The target is an acyl dehydratase from Micrococcaceae, possibly a single domain of it: MNFSELTLGQEIGSRTLEISRADLIKYAGASGDFNPIHWNDRFAREVELPGVIAHGMFTMGAAVQLVTDWVGDPSAVTAYGTRFTKPVPVADLAGAPGAVVQILGVIGALNAEAFTARVDLAVTLDGQKVLVKAQATVRVA

The starting design is an 81-residue minibinder: MTKEELKQRRIDSKAESISTVFDLLKTANEELGGSVDFELEEDEDGELIVTRKENEEKKDNRGFTVASAIVIMQLLVKYLL

The two are predicted to dock like this:
């Protein structure tokens, strides 16, 4: 991948992320984030969430996989940030995903002096962004 | 409880969740002599903004980097798949 081959507005790829209640339990165990908004419907509704929601950091981590797969080398990523806005409710469904998140990556900026590209990640649930200004800076040779 | 108070409790619960994993990664960076500047800010609505970027002042650092944080985040996700 060469910097000279990149263009503003270029789509680097897209991905569908399916999330289940079981996924949230595994992530809680791996991350240590056992906040009850991620496993207890009653608690989540008491704080005016629509029920159990996905961990924001899980969604952020899953979204950047599009970037690291595209560049082929995680060490090329020198910055990554996002704002968390809408929750991702994850329904308790048999035989169907609890939530389906769409991820689209687009080159939003190119820096010819640094040989970096900023990838803007559009991360949506039912057409509504759940991460805003989800942006990764990538060093491109 | 008022609608404003319930909204604030929701925001606080989400912030605690995000902070748990953010602090895990930040602690790893500090313990491993890392080069990453971790930033956690609140927006006008109280929602969190998470940013991680390389500190250009730390040349030849073989410790914790933005790449390390990303790999850890991906490993946490990957054990679900």
């Amino acid at each position: 991948m060469n910097f000279s081959e990149l263009t503003l507005g270029q789509e680097i790829g897209s991905r569908t992320l399916e999330i289940s209640r079981a996924d949230l339990i595994k992530y809680a165990g791996a991350s240590g984030d056992f906040n009850p908004i991620h496993w207890n419907d009653r608690f989540a509704r008491e704080v005016e969430l629509p029920g159990v929601i996905a961990h924001g950091m899980f969604t952020m981590g899953a979204a950047v996989q599009l970037v690291t797969d595209w560049v082929g080398d995680p060490s090329a990523v020198t910055a990554y940030g996002t704002r968390f806005t809408k929750p991702v409710p994850v329904a308790d469904l048999a035989g169907a995903p609890g939530a389906v998140v769409q991820i689209l990556g687009v080159i939003g900026a190119l820096n010819a002096e640094a040989f970096t590209a900023r990838v803007d990640l559009a991360v949506t649930l039912d057409g509504q962004k759940v991460l805003v200004k989800a942006q990764a800076t990538v060093r491109v040779a | 409880m008022t609608k404003e108070e319930l909204k604030q409790r929701r925001i606080d619960s989400k912030a605690e969740s995000i902070s748990t994993v953010f602090d895990l990664l930040k602690t790893a960076n500090e313990e491993l002599g890392g080069s990453v500047d971790f930033e956690l800010e609140e927006d006008e609505d109280g929602e969190l903004i998470v940013t991680r970027k390389e500190n250009e002042e730390k040349k030849d650092n073989r410790g914790f980097t933005v790449a390390s944080a990303i790999v850890i985040m991906q490993l946490l996700v990957k054990y679900l798949l």

The site has three adjoining parts. The binder's first helix lies along target residues Asp33, Asn35, Ile37 and His38 and reaches Val47 to Leu49. Its second strand pairs with the target strand running from Thr78 to Phe84. Its second helix covers a largely nonpolar target surface that includes Phe58, Met60, Gly61, Pro74 and Val77. All structures and binding effects described here are computed, not measured. Each variant is compared with its parent, the best design up to that point.

## Variant 1: V66Y and V77W

In the binder's second helix, Val66 touches target Val77 and Thr78, while the binder's own Val77 rests against target Phe58, Gly61 and Ala62. Making both aromatic is disfavored by the calculation, and no reliable pose emerges. Glycine and alanine let a partner come close to the target backbone, so tryptophan may lack room, although the tyrosine could also be responsible.

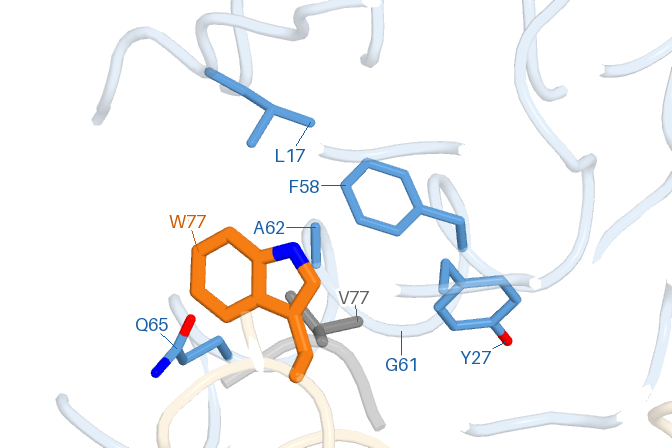
V77W near target Phe58, Gly61 and Ala62, with the old side chain in gray, the new one in orange and target residues in blue. Each close-up shows one of several predicted models, with close polar atoms joined by dashes; only those that persist from model to model count as bonds in the text.

## Variant 2: S17T

Binder Ser17, in the first helix, hydrogen-bonds to target Asp33 and His38 and also touches Asn35. Threonine is predicted to be severely damaging, and the complex cannot be modelled with confidence. Since the hydroxyl is retained, the likely difficulty is the added methyl group, which could crowd the site or turn the hydroxyl away from its partners.

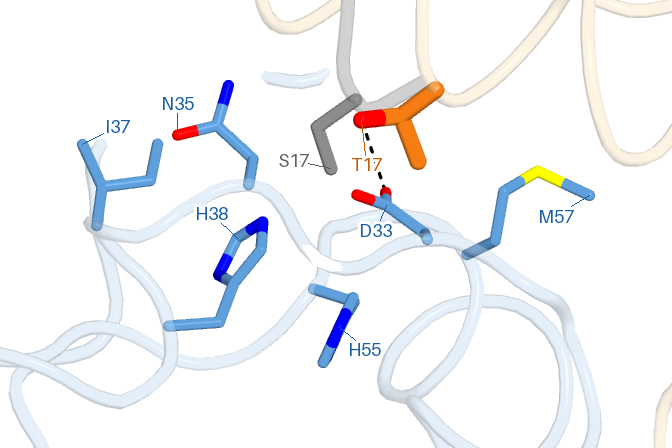
S17T among target Asp33, Asn35 and His38.

## Variant 3: I18V and V66N

Binder Ile18 lies against target Met57 and Phe84, and binder Val66 against target Val77 and Thr78. The two substitutions are predicted to be tolerated, with no clear gain, so the parent is kept. Val18 reaches the same partners, whereas Asn66 only grazes its neighbors. New contacts from binder Met73 to target Tyr80 and from binder Leu80 to target Ala30 may offset that loosening.

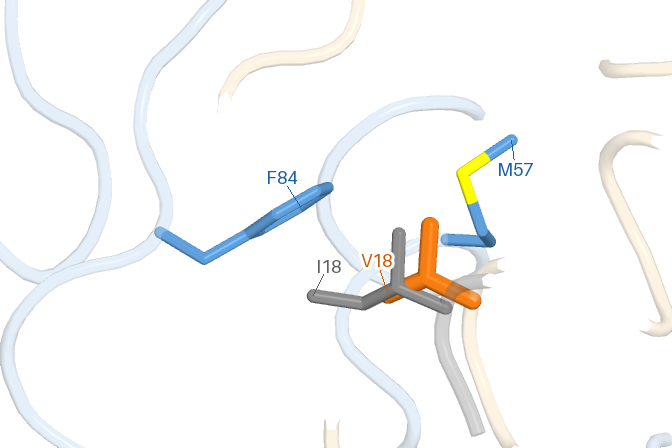
I18V beside target Met57 and Phe84.

## Variant 4: F22Y and I70A

Binder Phe22 makes marginal contact with target Met57, while binder Ile70 sits against target Val77 and Tyr80. The calculation strongly disfavors this pair and gives no dependable pose. Alanine probably leaves a gap in the nonpolar interface, but the added hydroxyl at position 22 may carry its own cost.

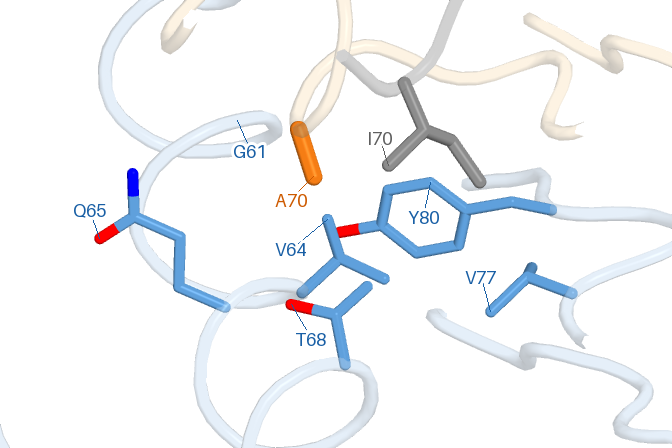
I70A with target Val64, Val77 and Tyr80.

## Variant 5: R10L and S17D

Binder Arg10 leans on target Val47 and Leu49, and binder Ser17 bonds to target Asp33 and His38. Together the substitutions are predicted to be very harmful, leaving the binder's placement uncertain. A carboxylate beside target Asp33 would be expected to repel it, though the loss of the arginine may contribute too.

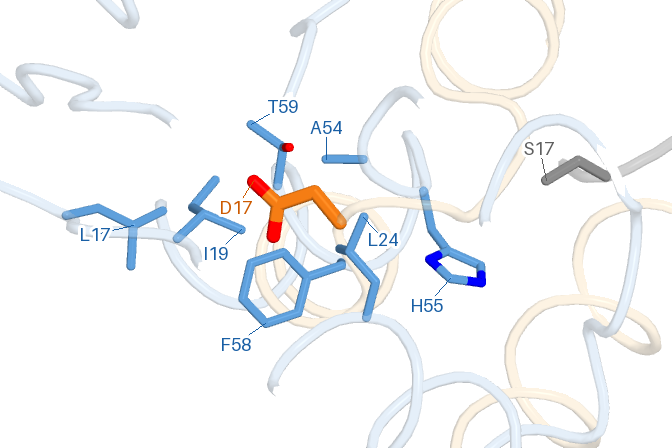
S17D, with the variant laid onto the parent's pose, and target residues including Ala54, His55 and Phe58.

## Variant 6: R9F

Arg9, in the binder's first helix, contacts target Val47. Phenylalanine here is strongly disfavored by the calculation, with no trustworthy structure to inspect. The parent's modest contact does not explain so large an effect. A rigid nonpolar ring may be a poor replacement for a flexible chain that can touch valine while keeping its charged tip in water.

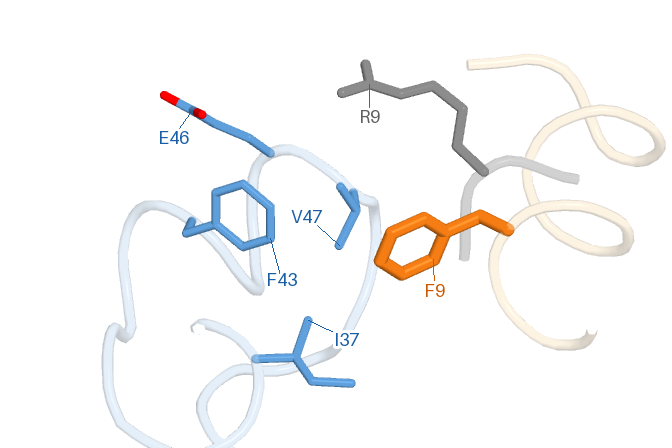
R9F near target Phe43, Glu46 and Val47.

## Variant 7: S17K and I70F

This variant enlarges both binder Ser17, the partner of target Asp33 and His38, and binder Ile70, which meets target Val77 and Tyr80. It is predicted to be highly damaging, and its binding mode is unresolved. Lysine complements aspartate in charge but may be much too long for the space serine occupies. The phenylalanine could also crowd its neighbors.

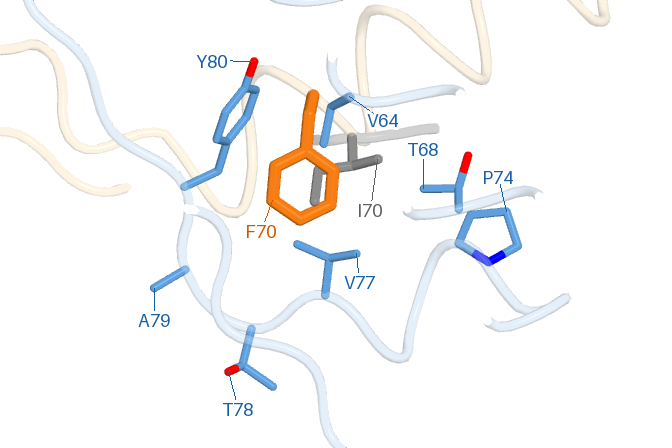
I70F among target Val64, Thr68, Val77 and Tyr80.

## Variant 8: L6R and R9F

Binder Leu6 touches target Glu48, a helical turn from where binder Arg9 meets target Val47. The calculation heavily disfavors the combination and yields no reliable complex. An arginine at position 6 could in principle pair with the glutamate, but it does not rescue R9F, which is enough alone to produce a large predicted loss.

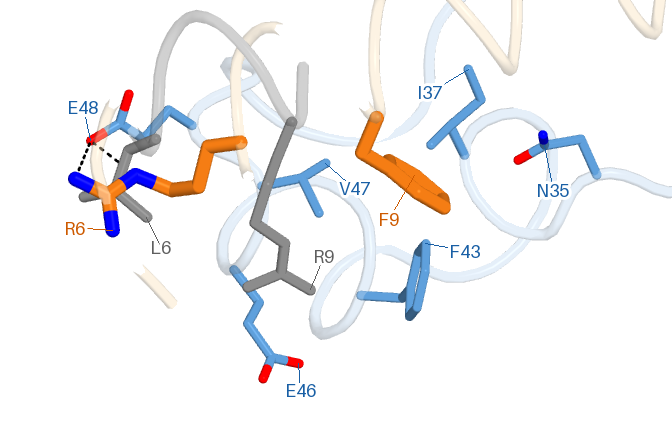
L6R and R9F with target Phe43, Glu46, Val47 and Glu48.

## Variant 9: V66Q and A67T

Binder Val66 contacts target Val77 and Thr78, and its neighbor Ala67 lies against target Pro74 and Ser75. Replacing them with larger, more polar residues is predicted to be harmful. The pose is uncertain, but either crowding or burial of an unpaired polar group would be a plausible cause.

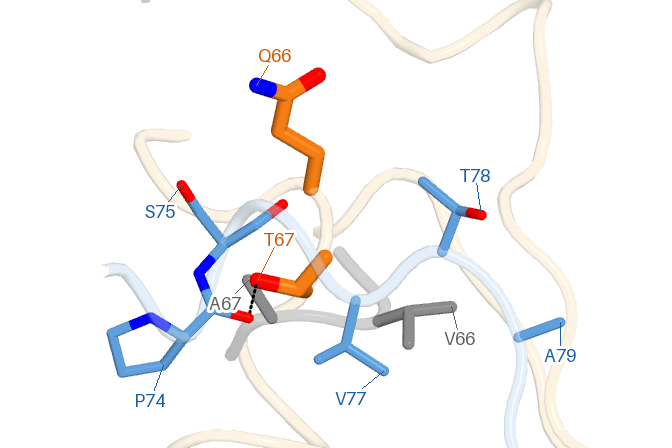
V66Q and A67T beside target Pro74, Ser75, Val77 and Thr78.

## Variant 10: E16D and L48I

Binder Glu16 hydrogen-bonds to target Asn35, and the backbone of binder Leu48 pairs with that of target Phe84. These conservative substitutions are disfavored by the calculation, which settles on no clear arrangement. Aspartate may fall short of the asparagine, or isoleucine may alter packing around the binder's strand. The two effects cannot be separated.

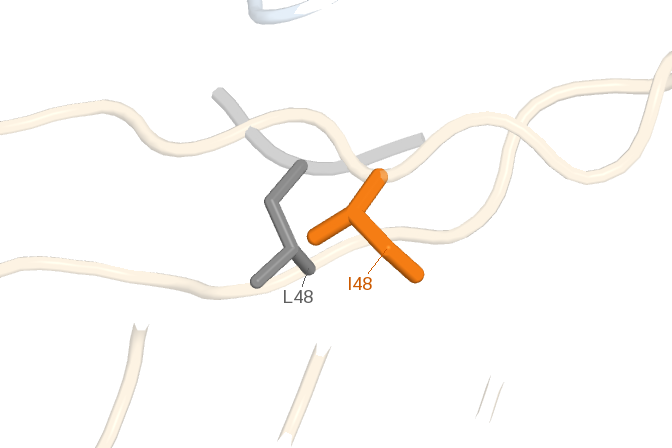
L48I, with no target residue close enough to be drawn.

## Variant 11: L25R and D43P

Binder Leu25 just brushes target Met57, while Asp43, in the binder's first strand, forms a salt bridge with target Arg83. The variant is predicted to be severely damaging and cannot be placed reliably. Proline removes both the negative charge and a backbone NH, and arginine brings charge to a nonpolar position. Either could disturb the binder's fold as well as its interface.

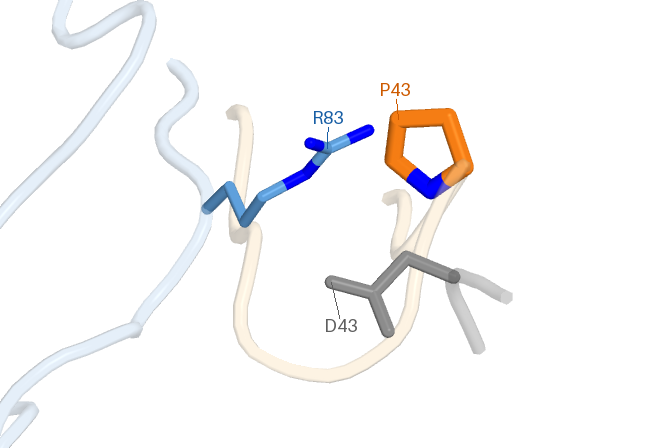
D43P near target Arg83, with the variant laid onto the parent's pose.

## Variant 12: S13L and A67G

Binder Ser13 touches target Ile37 and makes a backbone hydrogen bond to Asn35, and binder Ala67 meets target Pro74 and Ser75. The calculation strongly favors this variant, which becomes the parent.

Leu13 keeps the serine's contacts and extends to target Phe43 and Val47. Gly67 only skims the target. Elsewhere, binder Arg10 gains contact with target Glu48, binder Val66 reaches target Ala79, and binder Gln74 hydrogen-bonds to target Gln65, while binder Glu16 loses its bond to target Asn35. Leucine's coverage of a hydrophobic patch is the most evident explanation, but glycine may also help the second helix settle, and neither is tested alone.

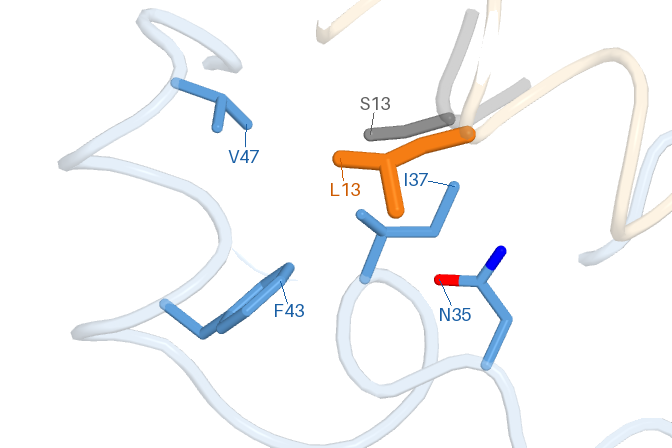
S13L with target Asn35, Ile37, Phe43 and Val47.

## Variant 13: I49W and Y79G

Ile49, on the binder's pairing strand, touches target Arg83, and binder Tyr79 lightly contacts target Lys26. The substitutions are predicted to be advantageous, and both are carried forward. Trp49 spans target Arg83 and Lys133, while Gly79 stays at the fringe. Binder Glu47 also gains a salt bridge to target Arg83 and a hydrogen bond to Thr85. A broad indole ring suits long cationic side chains, although removal of the tyrosine may share in the gain.

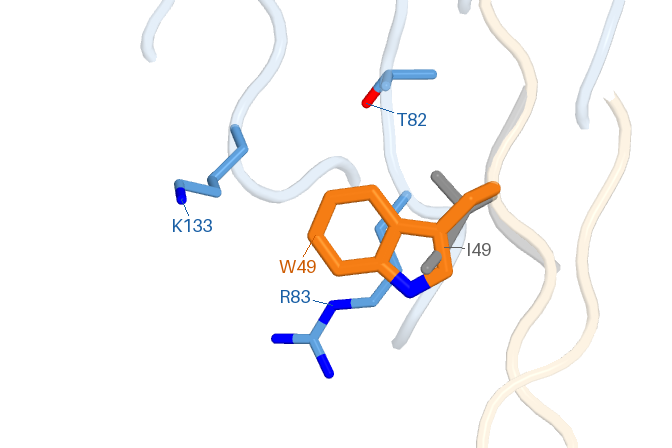
I49W beside target Thr82, Arg83 and Lys133.

## Variant 14: S17Y

In the current parent, binder Ser17 still bonds to target Asp33 and His38. Tyrosine is predicted to be very harmful, and no credible pose results. Its hydroxyl sits at the far end of a bulky ring and probably cannot take the serine's place. As with threonine, the result suggests a polar niche with little room to spare.

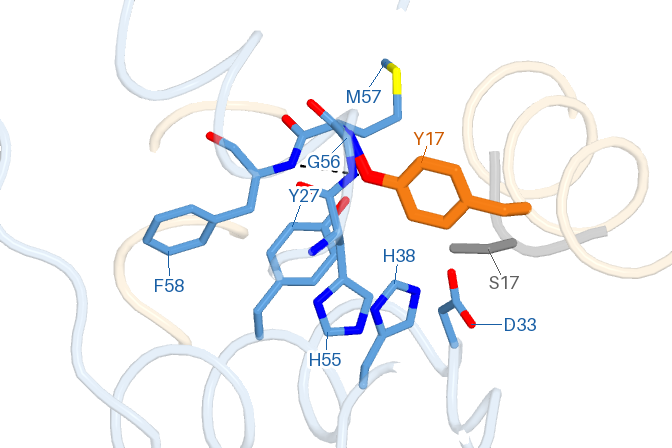
S17Y among target Tyr27, Asp33, His38 and Met57.

## Variant 15: E47A and V71I

Binder Glu47 forms a salt bridge with target Arg83 and a hydrogen bond with Thr85, and binder Val71 touches target Pro74. This pair is disfavored by the calculation. Ile71 keeps the proline contact, but Ala47 merely rests against target Thr82 and Arg83.

The surrounding contacts also shift. Binder Asp43 switches its salt bridge from target Arg83 to Lys133, binder Trp49 leaves that arginine, and binder Leu48 loses its backbone bond to target Phe84. A new backbone bond from binder Asp45 to target Arg83 apparently does not compensate. Weaker strand pairing is a likely cause, though neither substitution is isolated.

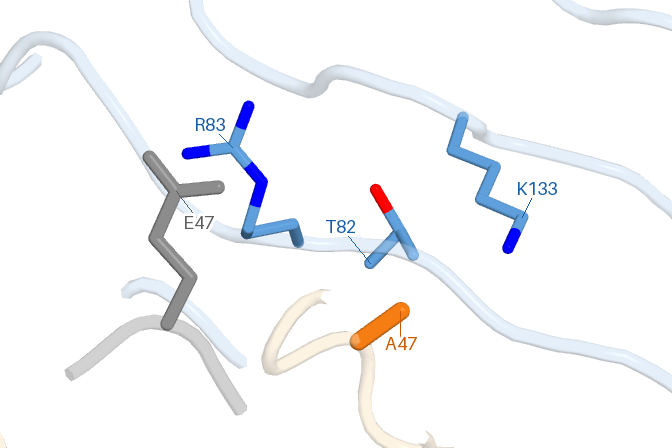
E47A near target Thr82, Arg83 and Lys133, with the parent binder laid onto the new pose.

## Variant 16: V66N

Binder Val66 now contacts target Val77, Thr78 and Ala79. On its own, asparagine is predicted to be highly damaging. It hydrogen-bonds to the backbone of target Val77 and still touches Thr78, but gives up the packing against Val77 and Ala79. Binder Glu47 also loses its hold on target Thr85.

The same substitution is tolerated alongside I18V in variant 3, so its cost depends on context. Valine may matter more once it is seated more fully, and the new hydrogen bond apparently does not repay the lost nonpolar contact.

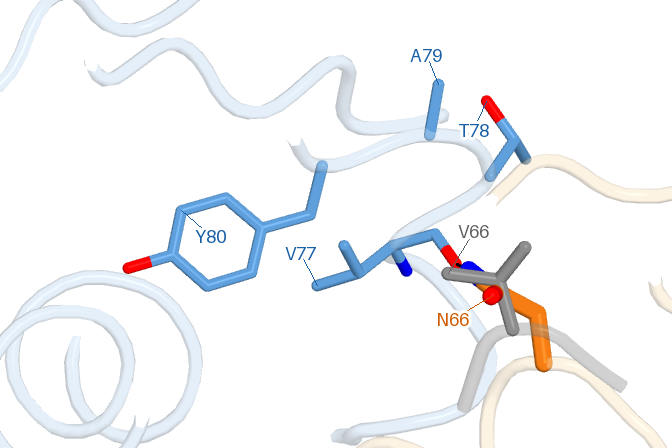
V66N with target Val77, Thr78, Ala79 and Tyr80.

## Variant 17: L13I and W49V

Binder Leu13 covers target Ile37, Phe43 and Val47, and binder Trp49 lies against target Arg83 and Lys133. The substitutions are predicted to be harmless but bring no advantage, and the parent stays. Ile13 retains all the leucine's partners, while Val49 keeps only the arginine. The hydrophobic patch seems to accept either isomer. Unless the two changes offset each other, tryptophan is not essential at position 49.

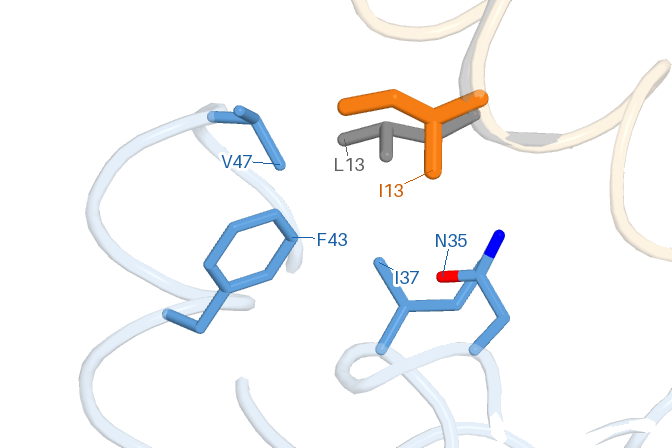
L13I beside target Asn35, Ile37, Phe43 and Val47.

## Variant 18: R52I

Binder Arg52 pairs with target Tyr80 through backbone hydrogen bonding. Isoleucine is predicted to be helpful and is retained. The backbone pairing persists, and binder Phe22 and Met73 both gain contact with target Met57. Meanwhile binder Glu47 loses its salt bridge to target Arg83 and its hydrogen bond to Thr85, and binder Ser17 draws away from target Asn35. Since isoleucine gains no target partner itself, the benefit is probably indirect: a β-branched residue suits a strand and may improve the seating of the nearby helices.

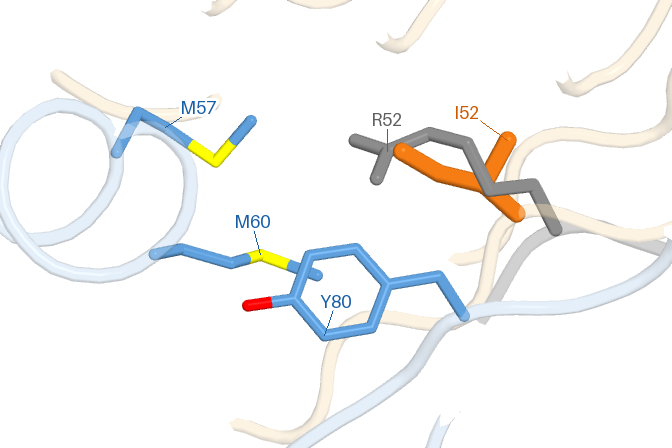
R52I with target Met57, Met60 and Tyr80.

## The resulting design and the preferences of the site

The best design is variant 18, which carries S13L, I49W, R52I, A67G and Y79G and is strongly favored by the calculation over the start, with a confidently modelled interface. Its sequence is: MTKEELKQRRIDLKAESISTVFDLLKTANEELGGSVDFELEEDEDGELWVTIKENEEKKDNRGFTVGSAIVIMQLLVKGLL

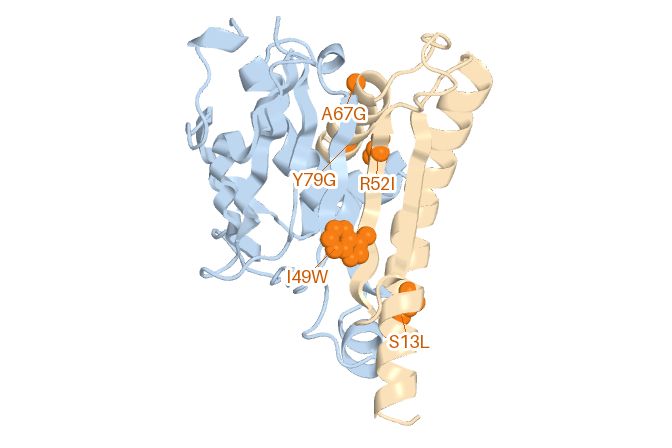
The whole final complex, with the target in pale blue, the binder in pale orange and the side chains that differ from the start as orange spheres.

Along the binder's first helix, the predictions favor an aliphatic residue, leucine or isoleucine, at position 13 to cover target Ile37, Phe43 and Val47. A turn away, they favor serine at position 17 to bond with target Asp33 and His38. Every variant with a larger residue there fares much worse, even with threonine. Binder position 9 does better with arginine than with phenylalanine.

Along the pairing strand, the favored designs keep backbone hydrogen bonds from binder positions 48, 50, 52 and 54 to target Phe84, Thr82, Tyr80 and Thr78. Isoleucine is preferred to arginine at position 52, and position 49 appears to accept hydrophobic residues of different sizes. Acidic binder residues remain near target Arg83, although the particular salt bridges can change.

On the second helix, the predictions favor keeping medium-sized aliphatic residues at binder positions 66, 70 and 77, with binder Gln74 supplying hydrogen bonds to target Gln65 and Thr68. They argue against asparagine at a well-seated position 66. With less certainty, because the evidence comes from paired substitutions, they also argue against aromatic bulk at these three positions, alanine at 70, and proline in place of binder Asp43.